# A minibinder against a Clostridium tellurite resistance protein

The surface this binder covers runs along a helix of the target, where exposed hydrophobic side chains lie between charged ones, and extends over neighbouring helices and a short loop. The target is a tellurite resistance protein from Clostridium, or possibly one domain of it. The 84-residue binder meets it mainly with its third and fourth helices.

Target: MLLFELNKEESRAFMRLVSEFVTVDKKINKEEKSVIEKYLNKLNMNKEEINEISHTEAIEILDKSEDKIKNMVYFELLGVALIDGDYETSEVDYLEEVADKFNISRATKIALANYYFDVDKMKNKSEEEVKEKLIKILN

Starting binder: MSEEEEDEEFVEELSKAIDEAEKGGEKSVDNLKQILFHVFRKLERHPSKIFRYFYRMLLKADDKEDLIMIARFLRRFLERRRRR

A model of the two together, with the target as the first chain:
């Protein structure tokens, strides 16, 4: 969704984390490939740019970003984790490490998870109402 | 007792515990936490990703507001599971 604009460095860092996350369980499926391609297209990036930055560099870049950007990155990763519906310990561990590094509050994590759980109930609401609710959680 | 009947009992128990915690009753937060752990453990055999995410949040939660929000999730989770 990427509600807030990422600068070039933030975009590269974000794509590195997404790429690592979708491969963390070493199960490759069509939905994970589609996720990577969707973000690359939205960010106007090519696949080769993902590997130009290390994990450590990606974390350092995003750690210096505004809290709303860190919250948004976490939100996007959480959304990726929830695609398949079954739990995976490695995905949860990765999310916890990111949240700890970015100092994402527990209240924010709970609110974002509730957002995703409630999304089916929001399908009758306007796109604007859904977006405004999410903006409030991220700020 | 059927799973459906057990889920209904958990929903009612959670509703009461949430209400008591919101009112600020004595030991209400501790009671809410005990009920949450009981229900989460009972349901953990084949948990969804979102269910497991909230369970891990419960393990770290000490704040009343966080526990109430987790309890609201669990109640909705049981209600949705029941209607399937």
């Amino acid at each position: 969704m990427l509600l807030f604009e990422l600068n070039k460095e933030e975009s590269r860092a974000f794509m590195r984390l997404v790429s690592e996350f979708v491969t963390v369980d070493k199960k490759i499926n069509k939905e994970e490939k589609s996720v990577i391609e969707k973000y690359l297209n939205k960010l106007n990036m090519n696949k080769e740019e993902i590997n130009e930055i290390s994990h450590t560099e990606a974390i350092e870049i995003l750690d210096k970003s505004e809290d709303k950007i860190k919250n948004m990155v976490y939100f996007e990763l959480l959304g990726v984790a929830l695609i398949d519906g079954d739990y995976e310990t490695s995905e949860v561990d990765y999310l916890e490490e990111v949240a700890d590094k970015f100092n994402i509050s527990r209240a924010t994590k709970i609110a974002l998870a509730n957002y995703y759980f409630d999304v089916d109930k929001m399908k009758n609401k306007s796109e604007e109402e859904v977006k405004e609710k999410l903006i409030k959680i991220l700020n | 007792m059927s799973e459906e009947e057990e889920d209904e009992e958990f929903v009612e128990e959670l509703s009461k515990a949430i209400d008591e915690a919101e009112k600020g009753g004595e030991k209400s937060v501790d009671n809410l936490k005990q009920i949450l752990f009981h229900v989460f453990r009972k349901l953990e055999r084949h948990p969804s990703k979102i269910f497991r995410y909230f369970y891990r949040m419960l393990l770290k939660a000490d704040d009343k507001e966080d526990l109430i929000m987790i309890a609201r999730f669990l109640r909705r989770f049981l209600e949705r599971r029941r209607r399937r």

Every structure and binding change here is computed, reflecting a model's assessment of each interface, and none is measured. Each mutant is made from the working design, the best binder so far, and compared with it.

## The helix from Arg106 to Phe117

I50D + M57E + R76S is predicted to bind far worse than the starting design. The binder's Ile50 normally rests against the target's Leu82, Ala113 and Phe117, and its Met57 against Lys109 and Ile110. Acids are probably poor partners for these largely greasy surfaces, but the mutant has no reliable placement, and the blame cannot be divided.

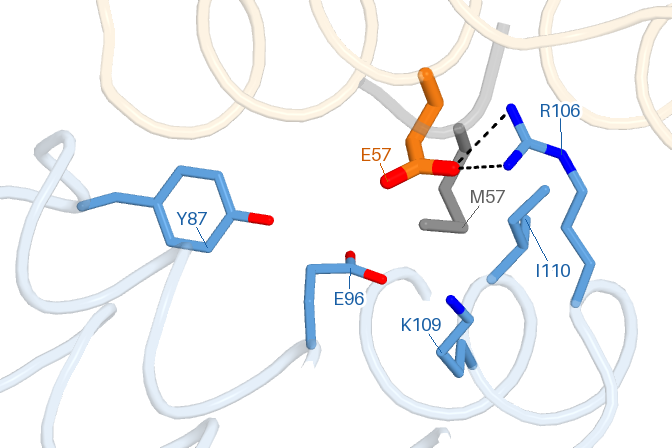
M57E near the target's Lys109 and Ile110, with the old side chain in gray, the new one in orange and target residues in blue. Only one of the repeated predictions is pictured each time, with dashes for its possible hydrogen bonds; only those that persist from model to model count as bonds in the text.

R76S alone also gives a large predicted loss, again without a dependable pose. The binder's Arg76 lies against the target's Phe117, hydrogen-bonds to Asn114 and forms a salt bridge with Asp118. Serine presumably lacks both the reach and the charge for this job.

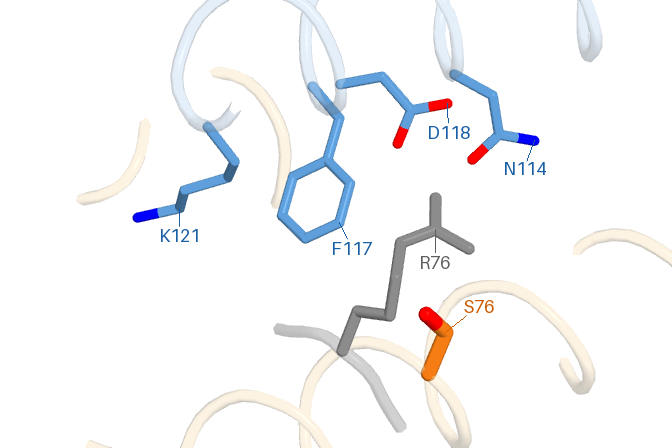
R76S beside the target's Asn114, Phe117 and Asp118.

M69S + R76L + R80G is predicted to bind much more weakly, and the model cannot settle on a complex. The mutations remove a methionine that covers the target's Ile110 and both arginines next to Phe117. Leucine offers some bulk but cannot pair with the target's Asp118.

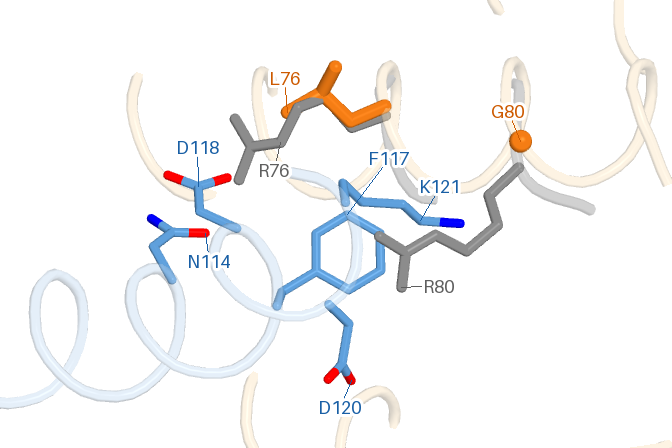
R76L and R80G near the target's Phe117 and Asp118.

P47K + S48G + R80L brings a steep predicted loss, with the binder's position left uncertain. Its Pro47 originally touches the target's Tyr87, while Ser48 only grazes Gly85. Trading proline and serine for lysine and glycine may loosen this binder loop, and leucine cannot reproduce Arg80's hydrogen bond to the backbone of the target's Phe117.

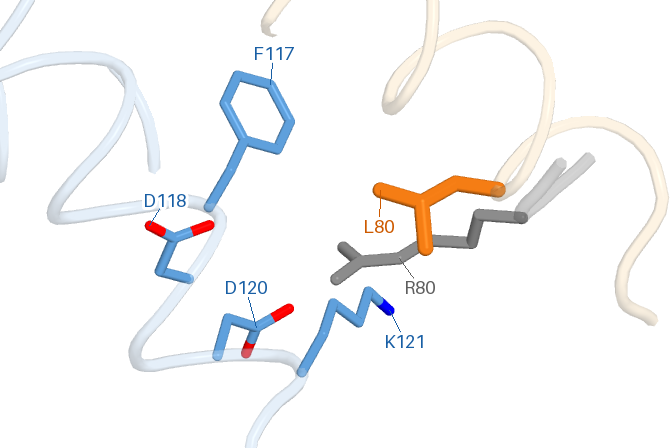
R80L by the target's Phe117, Asp118 and Lys121.

With F54W + I70P + R76Q, predicted binding is far worse and no trustworthy pose emerges. Tryptophan may crowd the spot where the binder's Phe54 meets the target's Ala113 and Asn114. Proline could kink the fourth helix where it touches the target's Ile110, and glutamine gives up the charge at 76.

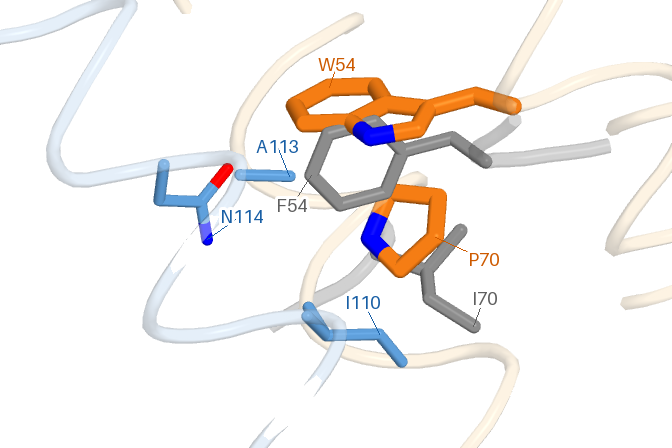
F54W and I70P against the target's Ile110, Ala113 and Asn114.

D66E is predicted to bind far better. Like the aspartate, the binder's Glu66 forms a salt bridge with the target's Arg106 and touches Ile110, but it also reaches Ala107. The extra methylene seems to let this end of the interface settle: the binder's Asp62 now pairs with Arg106, Lys60 leans on it, and Met69 meets Ala107. Meanwhile, the binder's Arg56 lets go of the target's Asp93 and Glu96. This mutant becomes the working design.

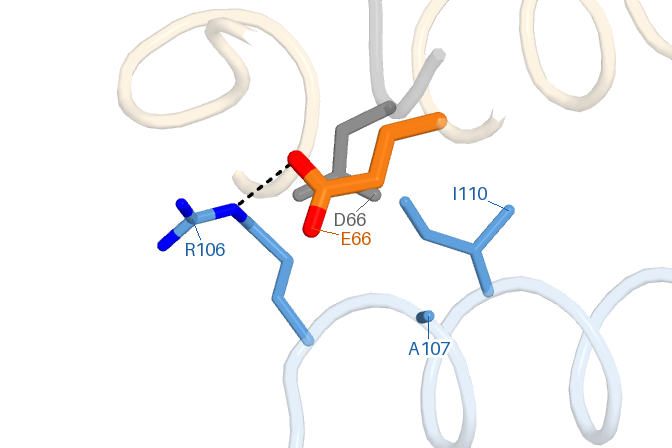
D66E with the target's Arg106, Ala107 and Ile110.

## The third helix and the Tyr87 loop

I50M + Y53W + R76Y produces a large predicted loss and no convincing complex. The binder's Tyr53 sits among the target's Leu78, Lys109 and Ala113 and hydrogen-bonds to Tyr74, a space that may be too tight for tryptophan. Methionine keeps position 50 hydrophobic, but tyrosine at 76 forfeits the salt bridge to the target's Asp118.

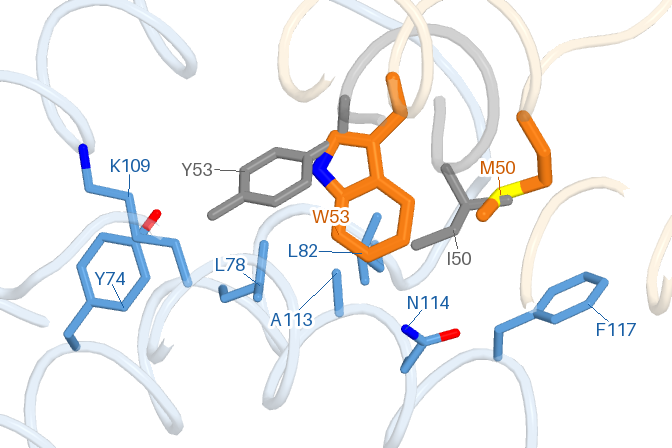
I50M and Y53W, overlaid on the earlier pose, near the target's Tyr74, Leu78, Leu82 and Phe117.

K49N + R56I + R80M is predicted to bind worse. The binder's Asn49 still hydrogen-bonds to the target's backbone around the loop, but loses lysine's salt bridges to Asp84 and Glu91. Ile56 keeps the contact with the target's Val92. Met80 lies against Phe117 and Lys121 without arginine's backbone hydrogen bond or its pairing with Asp118, and the binder's Arg76 loses its bond to Asn114. Shedding positive charge beside these acidic patches is a plausible cause.

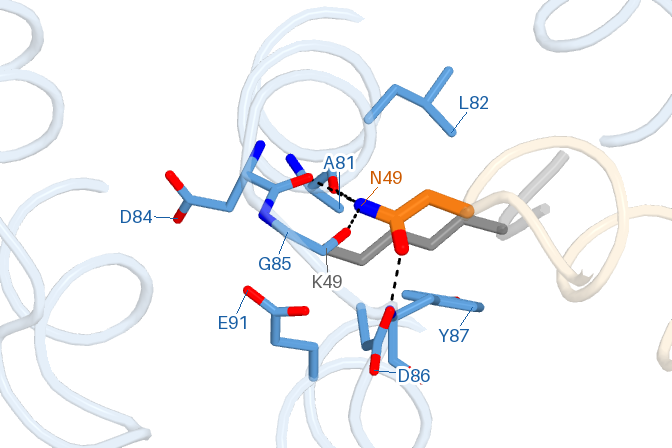
K49N among the target's Ala81, Asp84, Tyr87 and Glu91.

For Y53Q + F54V + R56Y, the prediction is much weaker binding, with no clear docking position. The binder loses neighbouring aromatic rings that cover the target's Leu78 and Ala113, and a new ring by Val92 is unlikely to fill that gap.

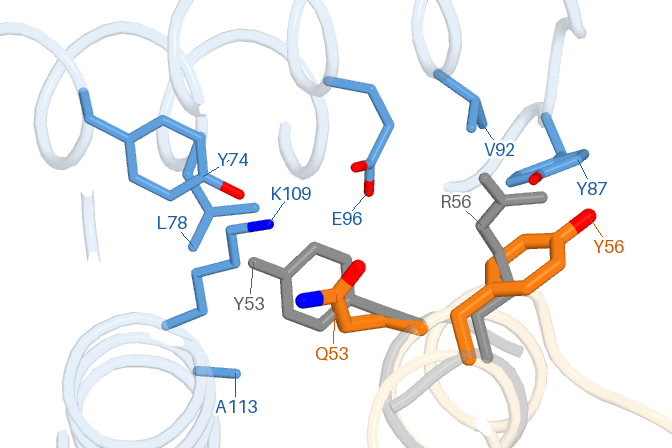
Y53Q and R56Y, superposed on the earlier pose, near the target's Leu78, Val92 and Ala113.

## Around the target's Phe117

R56K + F77N + R80Y is predicted to bind far worse, and its placement is unresolved. Lysine preserves the charge at 56, but small, polar asparagine replaces a ring that rests on the target's Phe117. Tyrosine at 80 also cannot form arginine's salt bridge with Asp118.

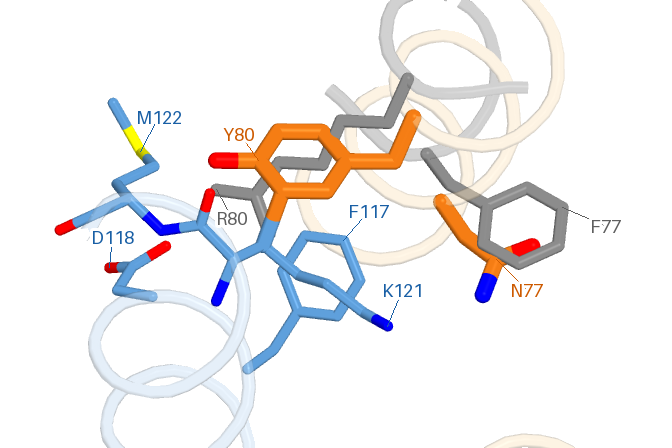
F77N and R80Y around the target's Phe117, Asp118 and Lys121.

F73Y + F77Y + R80H comes out as a large predicted loss. The binder's Tyr73 stays on the target's Phe117, but Tyr77 only brushes it, and His80 retains just Lys121, leaving Phe117 and Asp118. The binder's Lys49 and Arg52 also shift their bonds around the target's loop. Thinner coverage of Phe117 is a likely contributor.

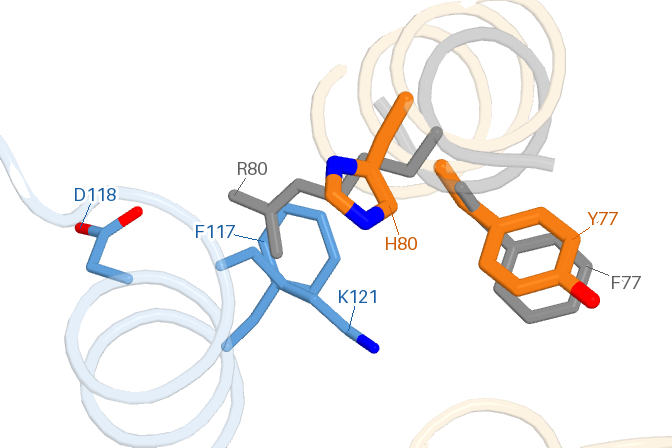
F77Y and R80H next to the target's Phe117, Asp118 and Lys121.

## Across the target's Ile110 and Ala113

M69L is predicted to bind more weakly. The binder's Met69 spans the target's Ala107, Ile110 and Ala111, whereas leucine packs only against Ile110. A backbone hydrogen bond with Asn114 survives, and the binder's Phe54 gains contact with Ile110. Methionine's long, flexible chain appears to follow this shallow surface better than a shorter, branched one.

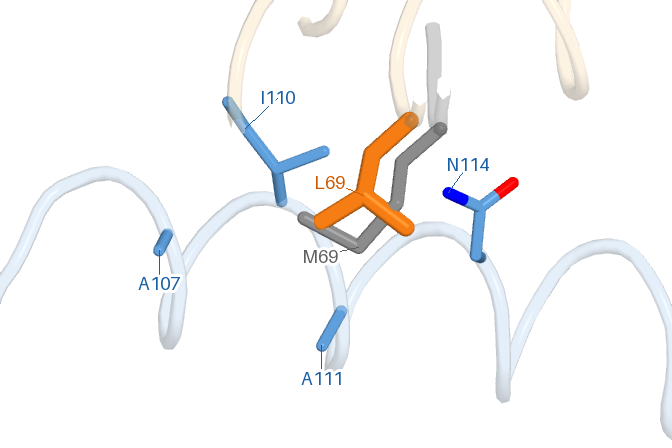
M69L facing the target's Ala107, Ile110, Ala111 and Asn114.

K49P + F54L + K60L leads to a heavy predicted loss, with no credible pose. Proline cannot supply Lys49's side-chain bonds to the target's loop. The leucines replace a ring on the target's Ala113 and a lysine that lies along Arg106, and any of these changes could matter.

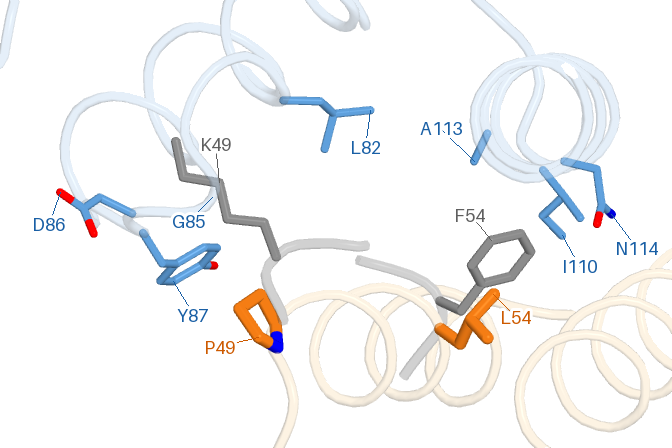
K49P and F54L, placed on the earlier pose, near the target's Asp86, Tyr87 and Ala113.

Y53F + M69L + R76K is predicted to bind worse. The binder's Phe53 keeps tyrosine's packing but loses the hydrogen bond to the target's Tyr74. Lys76 holds the salt bridge to Asp118, while neither it nor Leu69 bonds to Asn114. Since M69L is a predicted loss by itself, this says little about the other mutations.

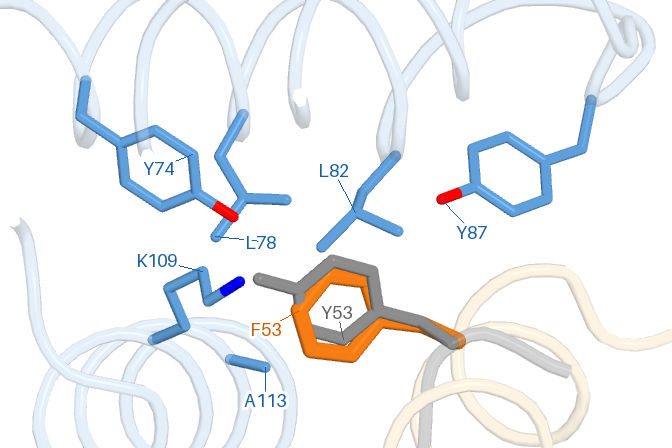
Y53F among the target's Tyr74, Leu78, Lys109 and Ala113.

F54Y + D62E + R76K yields far weaker predicted binding and no well-defined complex. Each change is conservative: a hydroxyl added near the target's Ala113 and Asn114, a longer acid by Arg106, and a shorter base by Asp118. The original contacts do not explain so large a drop.

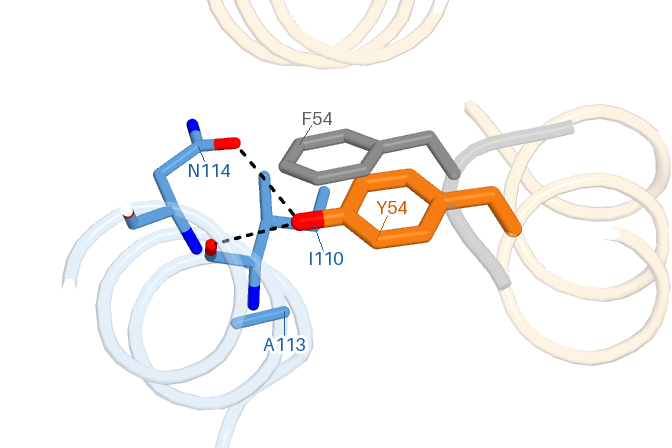
F54Y near the target's Ile110, Ala113 and Asn114.

I50Y + Y53F + E65K is predicted to bind more tightly. The binder's Tyr50 keeps the target's Leu82 and Phe117 and trades Ala113 for Tyr116, which suggests that a broad ring suits this aromatic patch. Phe53 gives up the bond to the target's Tyr74 but adds contact with Tyr87. Position 65 makes no lasting contact either way. The binder's Lys49 and Arg52 rearrange along the loop, but they do likewise in F73Y + F77Y + R80H, so that shift alone is unlikely to explain the gain. No single mutation can be credited, and all three enter the working design.

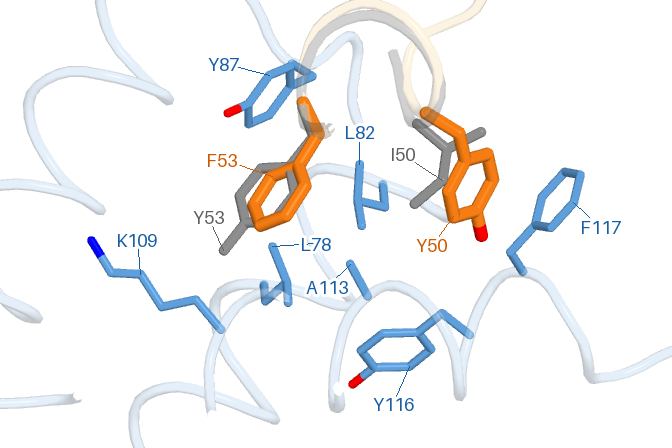
I50Y and Y53F with the target's Leu82, Tyr87, Tyr116 and Phe117.

M57H leaves predicted binding about the same. Histidine stays on the target's Ile110 and swaps methionine's contact with Lys109 for a hydrogen bond to Glu96, while the binder's Arg52 loses its bond to the backbone of Tyr87. These changes may roughly cancel, and the working design keeps Met57.

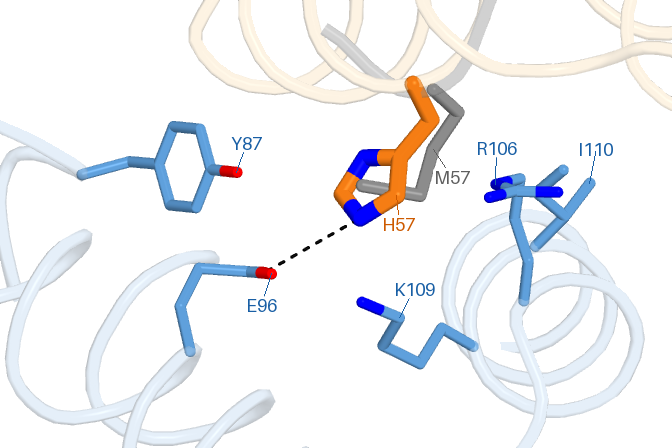
M57H near the target's Glu96, Lys109 and Ile110.

## What this target wants

The best design carries I50Y + Y53F + E65K + D66E. It is predicted to bind far better than the start, with a confidently modelled interface.

Final binder: MSEEEEDEEFVEELSKAIDEAEKGGEKSVDNLKQILFHVFRKLERHPSKYFRFFYRMLLKADDKKELIMIARFLRRFLERRRRR

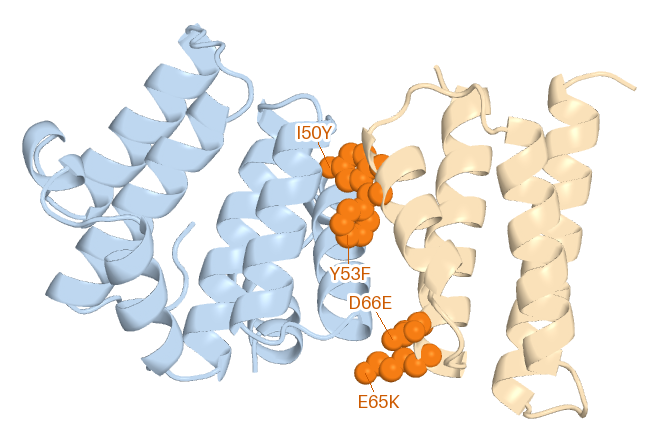
The final complex, with the target in pale blue, the binder in pale orange and the side chains that differ from the start as orange spheres.

The predictions favor a hydrophobic middle with matched charges at its ends. On the binder, Tyr50, Phe53 and Phe54 cover the target's Leu78, Leu82, Ala113 and Tyr116, while Phe73 and Phe77 rest on Phe117. The binder's Met57, Met69 and Ile70 surround the target's Ile110. Methionine is preferred to leucine at 69, and 57 tolerates histidine.

At the edges, single mutations give the clearest guidance: glutamate over aspartate at binder position 66, facing the target's Arg106, and arginine over serine at 76, facing Asp118. Keeping the binder's Lys49 and Arg80, which reach target backbone atoms, is also favored, though that evidence comes from combined mutants. With the same caveat, the predictions argue against prolines in the contacting helices, acidic or small polar residues in the hydrophobic middle, and anything that uncovers the target's Phe117.